# Designing a minibinder for a YbjN domain-containing protein

Our target is a YbjN domain-containing protein from a Myxococcales bacterium.

Target sequence: MSKISCNELIHQIKGALGVIIRDAEVDIDTEDMAALSFQHPGHKATVFVFVEQGDKRQPLASLAIFVLIDDWADVQQDLAKVTKLLQLNTALMSCSIGVLQLNADEQITALCRRLPVAEVAPEDVMELVEGMIWEYANAAGFIEQAQPSEG

Starting binder: MKFDFSDSGYSGDQALFMLAQKVKEYRKLKKEFGADSEEAKKVRKIIEDNFKDFRDFDAIKKKL

Predicted starting complex, target first:
């Protein structure tokens, strides 16, 4: 597969989003690395989309989607909440929950998904984001129903 | 304790996410207060000091 232009792809994605998302911003815009971000209108979640050129560690160009969920500070001191997040990870089919560093002192939880660029059309990115959010919401509801009461 | 990004060629999605967030913060401050403001200059220095080992960083810096 030929080398891709990451900034061209990120602008194609921004264009495809533009039907619904007016505030998408390209944060990084180079041949080998590009990023955009936007606020999801229905869920008020911040979304990041990254495109990275292949290198010796990962030879295929990749697309990553992060959907920010919740401050890690609300979770980190409550083992039951941490346990539920880990349980949610076993129920998710196409994404995972991770913890991202916002700055030196702040972390946030996010839904994370990575795909080879060859598997993603720019016009499908919003559908991928919606699917991640749906998976998360459905898994959270399923685990709440299946969990026995804690005494 | 300080987060140090300079030890790897790139540390995957974590470092890229932090870079994107800082660039976004810098551009907001530049627009609101100007590139010569202390607020904007502080964030620009953080970007330059902590992400200098990133792929294409010279191109990223030029586009700030």
């Amino acid at each position: 597969m030929s080398k891709i232009s990451c900034n061209e792809l990120i602008h194609q994605i921004k264009g495809a989003l533009g039907v619904i998302i007016r505030d998408a911003e390209v944060d990084i815009d180079t041949e080998d690395m590009a990023a955009l971000s936007f606020q999801h209108p229905g869920h008020k979640a911040t979304v990041f989309v990254f495109v990275e050129q292949g290198d010796k560690r990962q030879p295929l160009a990749s697309l990553a989607i992060f959907v920010l969920i919740d401050d890690w500070a609300d979770v980190q001191q409550d083992l039951a909440k941490v346990t539920k997040l880990l349980q949610l990870n076993t129920a998710l089919m196409s994404c995972s929950i991770g913890v991202l560093q916002l700055n030196a002192d702040e972390q946030i939880t996010a839904l994370c998904r990575r795909l080879p660029v060859a598997e993603v059309a720019p016009e499908d990115v919003m559908e991928l984001v919606e699917g991640m959010i749906w998976e998360y919401a459905n898994a959270a509801g399923f685990i709440e129903q299946a969990q026995p009461s804690e005494g | 304790m300080k987060f140090d990004f300079s030890d790897s060629g790139y540390s995957g999605d974590q470092a890229l996410f932090m870079l994107a967030q800082k660039v976004k913060e810098y551009r907001k401050l530049k627009k609101e207060f100007g590139a010569d403001s202390e607020e904007a200059k502080k964030v620009r220095k953080i970007i330059e000091d902590n992400f200098k080992d990133f792929r294409d960083f010279d191109a990223i810096k030029k586009k700030l």

Every structure and binding outcome here is computed, and none comes from a measurement.

## The first helix against the target's strands

With L16M, the binder is predicted to hold the target about as tightly as before. The binder's L16, in its first helix, rests on target M33, F50 and E52. Methionine is similarly hydrophobic and reaches the same partners, while binder R27 loses a hydrogen bond to the backbone of target D27. The starting design remains our parent, the best so far, on which each new design is built.

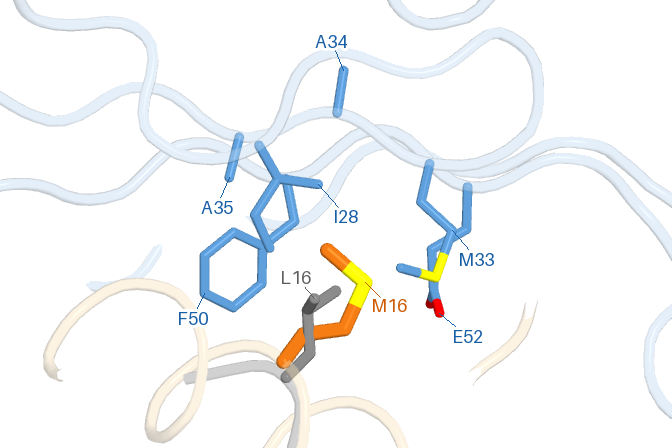
L16M near target M33, F50 and E52, with the old side chain gray, the new one orange and target residues blue. Throughout, dashed lines are the polar contacts of just the one model drawn; only those that persist from model to model count as bonds in the text.

With D13Y+L19Y+F54M applied, predicted binding is greatly reduced. In the parent, D13 of the first helix touches target F66 and forms a salt bridge with R114, but also sits near the like charge of E52. Binder L19 lies on target I28, and the loop residue F54 on target M33. The variant cannot be placed reliably, so we have no new contacts to read and cannot single out a mutation.

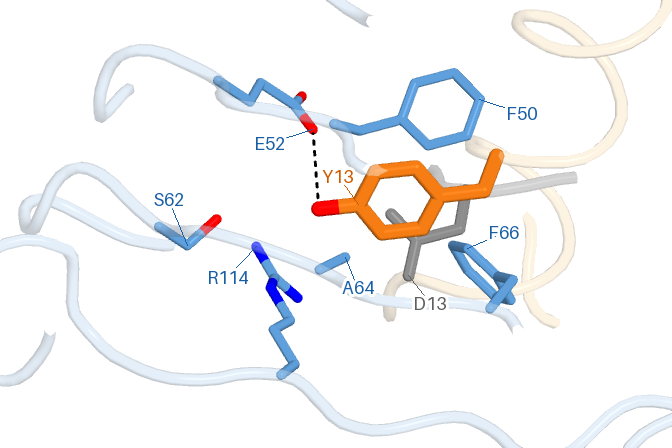
D13Y with target F50, E52, F66 and R114.

Taken as a pair, D13V+K24R appears binding-neutral in the prediction. Valine keeps the contact with target F66, shedding both the attraction to R114 and the repulsion from E52. Farther along the helix, arginine retains the hydrogen bond to target S37 but loses lysine's salt bridges to E25 and D27. Gains and losses may cancel, and we keep the parent.

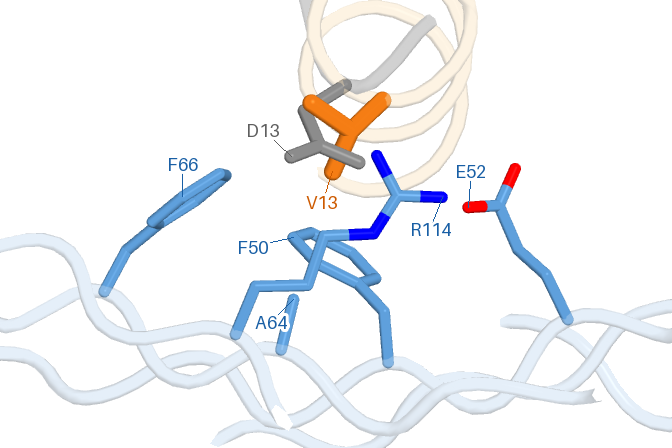
D13V beside target E52, F66 and R114.

With D13N+F17L, the binder is expected to bind just about as tightly. Uncharged asparagine can both donate and accept hydrogen bonds, and it makes them with target E52 and R114. Binder F17 sits in a hydrophobic patch, where the smaller leucine keeps target F48, F50, L100 and L102 but lets go of L68 and Q101. Better polar pairing may offset thinner packing, and the parent stays.

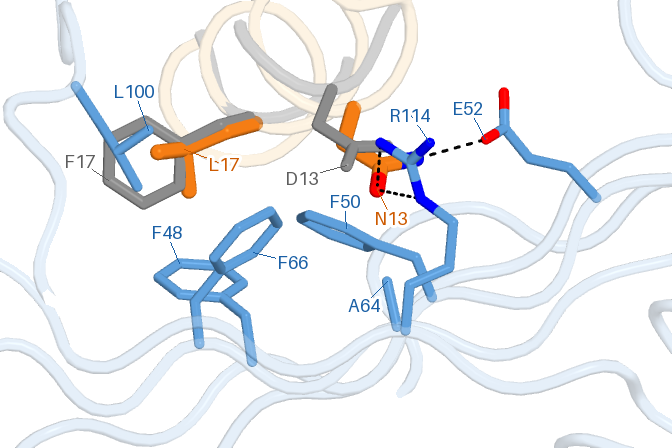
D13N and F17L among target F48, F50, E52, L100 and R114.

With Q14A+L16T+D56L applied, modelled binding is reduced. The binder's Q14 normally leans on target L100, its L16 covers target M33 and F50, and its loop residue D56 hydrogen-bonds to target T30 and the backbone of D32. Shorter helix side chains would offer less packing, and leucine's side chain cannot hydrogen-bond. Any of these could matter, but no dependable pose emerges to tell us.

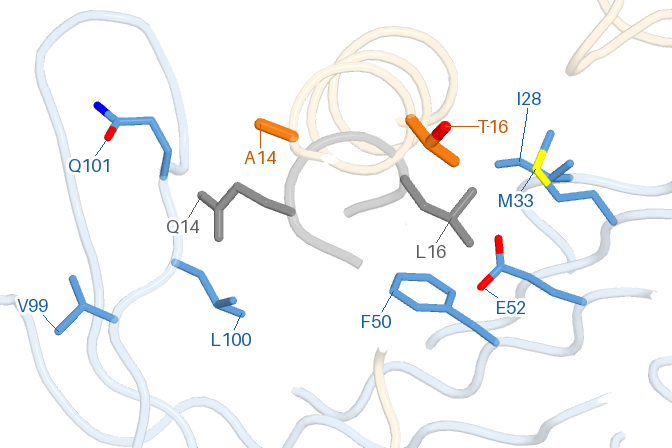
Q14A and L16T laid onto the parent's pose, near target M33, F50 and L100.

Taken on its own, F17P is predicted to disfavor binding. It removes the binder's ring from target F48, F50, L68 and L100, and the variant's position on the target becomes uncertain. Proline also lacks the backbone NH that a helix relies on, so it may distort the helix as well as vacate the patch.

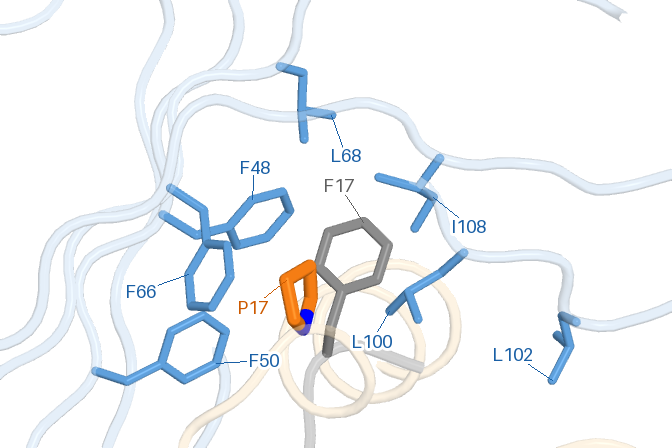
F17P facing target F48, F50, L68 and L100.

With D13F, the binder is predicted to bind more tightly. Aspartate paired with target R114 while lying close to the acidic E52. Phenylalanine instead packs against both, and against F50, S62, L63, A64 and F66. Binder R55 also gains a salt bridge to target E52. Since valine and asparagine removed the charge without a net gain, albeit alongside other mutations, filling this site probably matters more than neutralizing it. D13F becomes part of the parent.

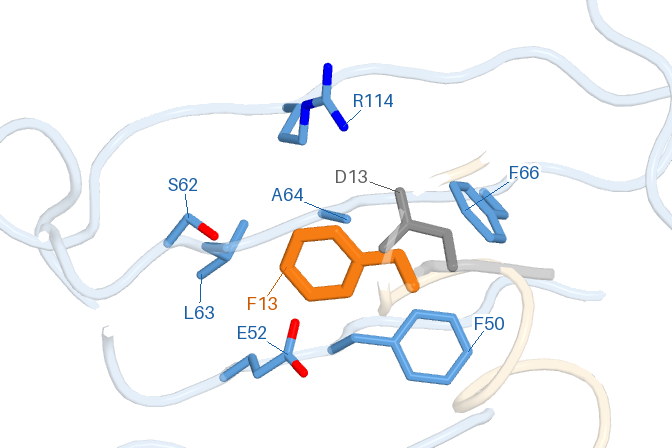
D13F among target F50, E52, S62, A64, F66 and R114.

With F13Y+L16I+F17L applied, computed binding is reduced. Tyrosine adds a hydrogen bond to target S62 but no longer packs against E52 or L63. Isoleucine keeps the old partners of binder position 16. Leucine at 17 gives up target F66, L68, Q101 and I108, all reached by the parent's ring. Thinner packing is a plausible cause, though F17L was tolerated earlier alongside D13N.

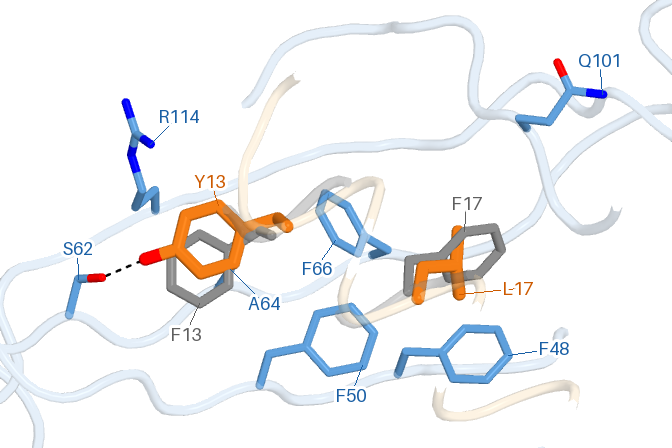
F13Y and F17L with target F48, F50, S62, F66 and R114.

## The binder's loop and the edges of the hydrophobic face

Taken together, G12M+K28R+R55P is expected to disfavor binding. In the first helix, methionine packs on target E52, which glycine only grazed, and position 28 makes no lasting contact with either side chain. In the binder's loop, R55 had a salt bridge to target E52 and hydrogen bonds to the backbone of Q53 and G54. Proline retains only a contact with M33. Those polar losses may contribute, but we cannot separate them from the change at 12.

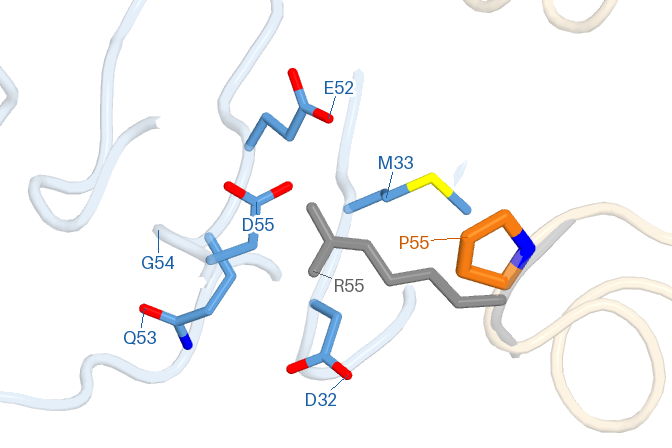
R55P beside target D32, M33, E52, Q53 and G54.

With F13Y+Q14E+K63F, the binder is predicted to bind far less tightly. Tyrosine hydrogen-bonds to target S62 and R114, again at the expense of packing on E52 and L63. Glutamate preserves glutamine's contacts with target L100 and Q101. In the binder's third helix, phenylalanine rests on target V26 and D29, replacing lysine's salt bridge and backbone hydrogen bond with D29. Nearby, binder I60 loses target I28 and T30, so the cost may be spread across the interface.

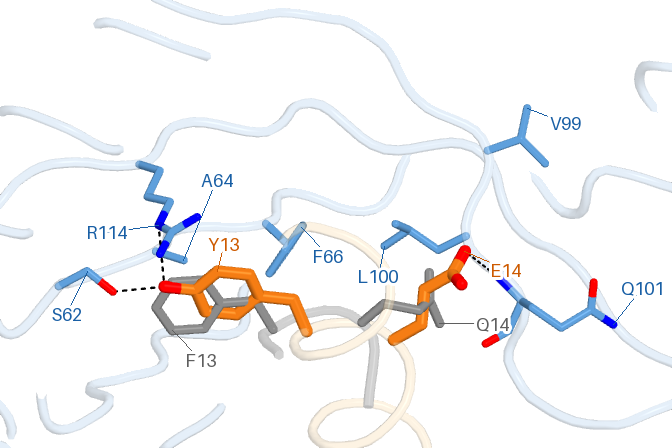
F13Y and Q14E near target S62, F66, L100, Q101 and R114.

With L16M+F54M applied, predicted binding is enhanced. Binder M16 keeps target M33, F50 and E52 and now reaches I28 too, while M54 stays on target M33, as phenylalanine did. Binder A20 trades target I28 for D27. Flexible methionines may fit more comfortably around target M33. L16M alone was neutral in the starting design, but neither mutation is tested singly on this parent, so the credit goes to the pair. Both are carried forward.

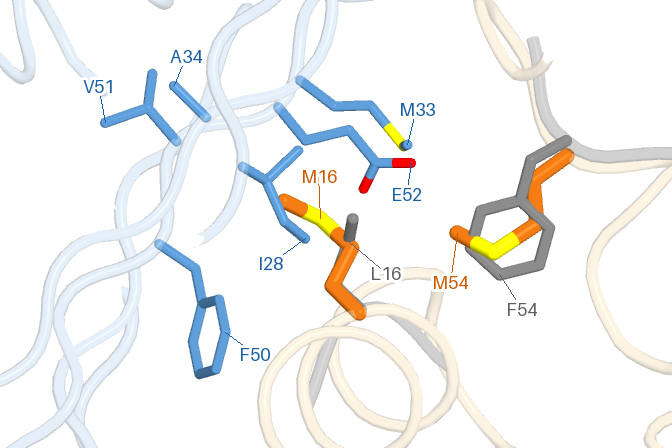
L16M and F54M around target I28, M33, F50 and E52.

Taken as a pair, G12L+A20R is computed to disfavor binding strongly. Both mutations enlarge very small residues of the first helix: G12 skims target E52, and A20 nestles against target D27 and F48. Arginine might seem a natural partner for D27, but there may be no room for it. Crowding remains a guess, because the variant has no trustworthy pose.

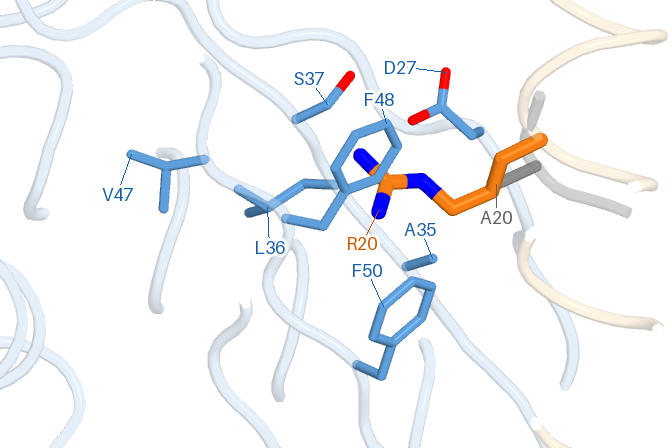
A20R laid onto the parent's pose, near target D27, S37, F48 and F50.

With S8E+R55K, the binder is predicted to bind about as tightly. Position 8, in a binder loop, goes from no lasting contact to brushing target R57. Lysine at 55 keeps the positive charge and touches target D32, but loses arginine's salt bridge to target D55 and its backbone hydrogen bonds to Q53 and G54. Those bonds therefore seem dispensable here. The parent is unchanged.

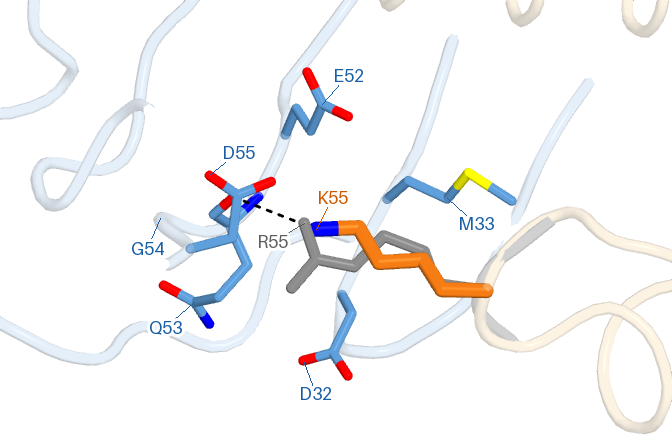
R55K with target D32, Q53, G54 and D55.

With G12M applied, modelled binding is sharply reduced. The binder's glycine only just meets target E52, and with methionine we get no reliable placement. The site may be cramped, or glycine may help shape this end of the helix. Methionine did find room in the earlier design with K28R+R55P, so a simple clash is not established, although that design also lost ground.

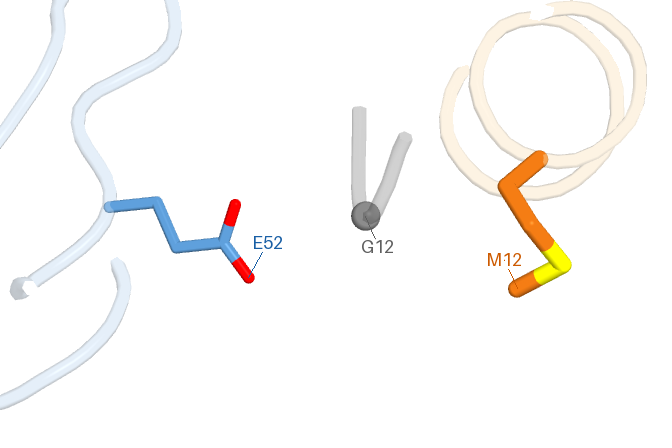
G12M laid onto the parent's pose beside target E52.

Taken together, F13G+R55K is predicted to disfavor binding heavily. Where the binder's ring filled the site around target A64, glycine hardly reaches F50, F66 and R114. Lysine at 55 touches target M33 and hydrogen-bonds to the backbone of Q53. Because this parent tolerated R55K alongside S8E, the likelier cause is the missing ring, perhaps compounded by glycine's tendency to loosen a helix.

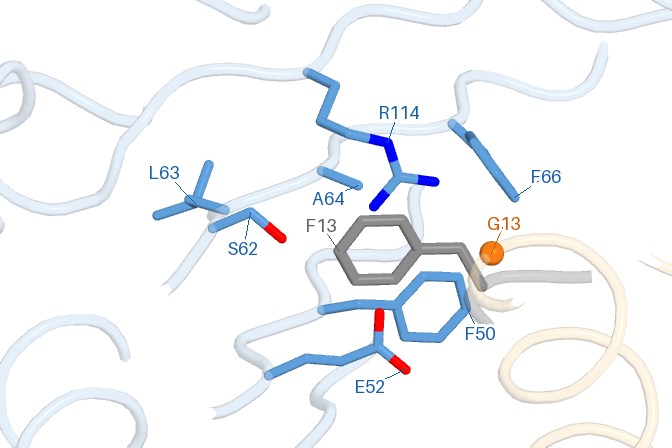
F13G facing target F50, A64, F66 and R114.

## Around the target strand from E25 to T30

With V23I+D53G+K63Q, the binder is expected to bind more tightly. Isoleucine in the first helix lightly touches target I28 as well as D27. The binder's loop position 53 has no persistent contact before or after. Glutamine in the third helix gives up lysine's salt bridge to target D29, but keeps the backbone hydrogen bond and packs against that residue. Binder A20 regains target I28 as M16 and I60 lose it, and I60 picks up target M33. These shifts do not clearly explain the gain, and all three mutations enter the parent together.

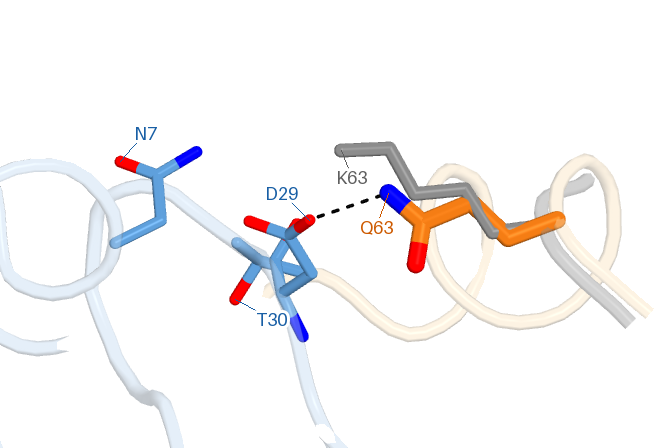
K63Q next to target D29 and T30.

With F17Y+M18F+R55F applied, computed binding is greatly reduced. Tyrosine keeps much of the binder's packing at 17 but loses target Q101 and L102, and its hydroxyl may be unwelcome in so hydrophobic a patch. Next door, phenylalanine at 18 exchanges methionine's contacts with target Q101 and N103 for L102. At 55, the ring touches only target M33, without arginine's polar bonds. We cannot apportion the loss among them.

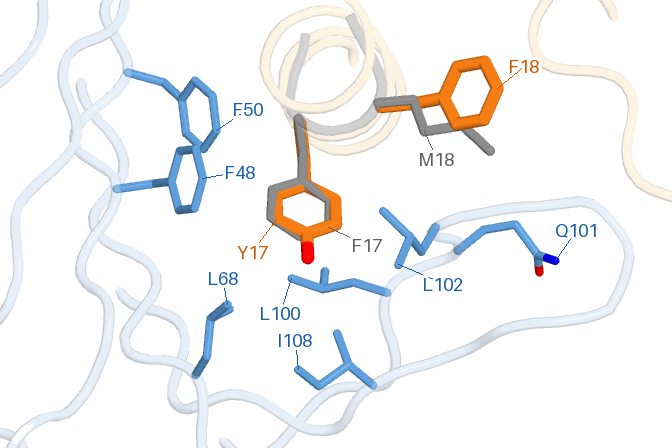
F17Y and M18F among target F48, L68, L100, Q101 and L102.

Taken on its own, A20S appears binding-neutral in the model. Serine keeps alanine's contacts with target D27 and F48 and releases I28, which binder M16 now touches. Its hydroxyl gains no hydrogen bond to the target. A small side chain seems sufficient here, even a polar one, and the parent keeps alanine.

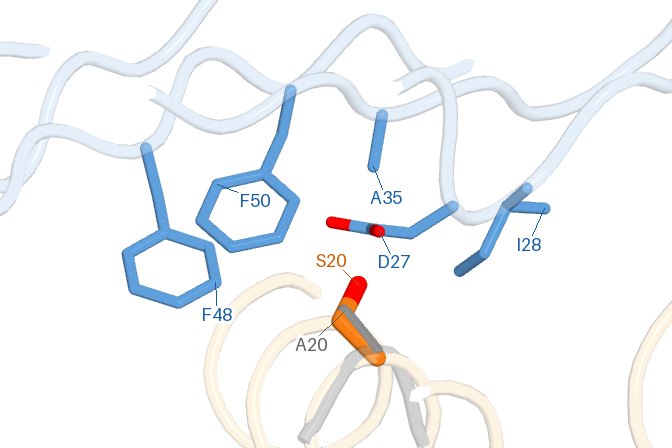
A20S with target D27, I28 and F48.

With I23Y+R27V+I60L, the binder is predicted to bind much less tightly. In the parent, I23 skirts target D27 and I28, R27 hydrogen-bonds to the backbone of target V26, and I60 in the third helix sits on target T30 and M33. Tyrosine adds bulk, valine's side chain cannot make that bond, and leucine branches differently. With no credible pose for the variant, these remain only possible explanations.

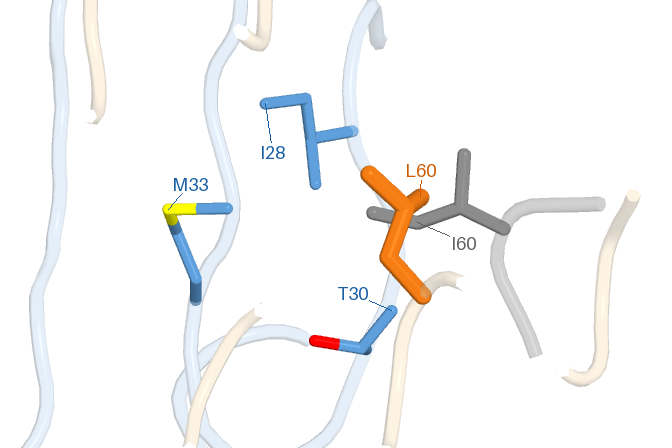
I60L near target I28, T30 and M33.

## What this target wants

The best design carries D13F+L16M+V23I+D53G+F54M+K63Q. Its modelled interface is a confident one, and it is predicted to bind far better than the starting design.

Final binder: MKFDFSDSGYSGFQAMFMLAQKIKEYRKLKKEFGADSEEAKKVRKIIEDNFKGMRDFDAIKKQL

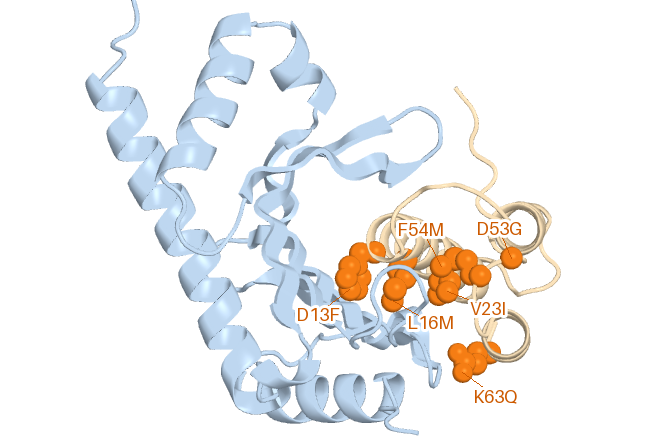
The final complex, with the target pale blue, the binder pale orange and the side chains that differ from the start as orange spheres.

The predictions favor a first helix that lays two phenylalanines on the target's strands. Binder F13, the clearest individual gain, fills the site bounded by target F50, A64, F66 and R114. Binder F17 spans the patch of target F48, F50, L68 and L100. Beside them, methionines at binder positions 16 and 54 are favored as a pair around target M33. Position 12 does best as glycine, and position 20 suits something small, alanine or serine.

Around this core, the favored design keeps polar partners for the target's acidic residues and exposed backbone. Binder K24 meets target E25 and D27, binder R55 meets target Q53 and D55, and binder Q63 meets target D29. Losing an individual salt bridge can be tolerated, and Q63 arrives only in company with I23 and G53.

The predictions argue against proline at binder position 17 and methionine at 12. More tentatively, since these come only in combinations, they discourage glycine at 13, tyrosine at 13 or 17, arginine at 20, and replacing the polar residues at 55, 56 or 63 with hydrophobic ones.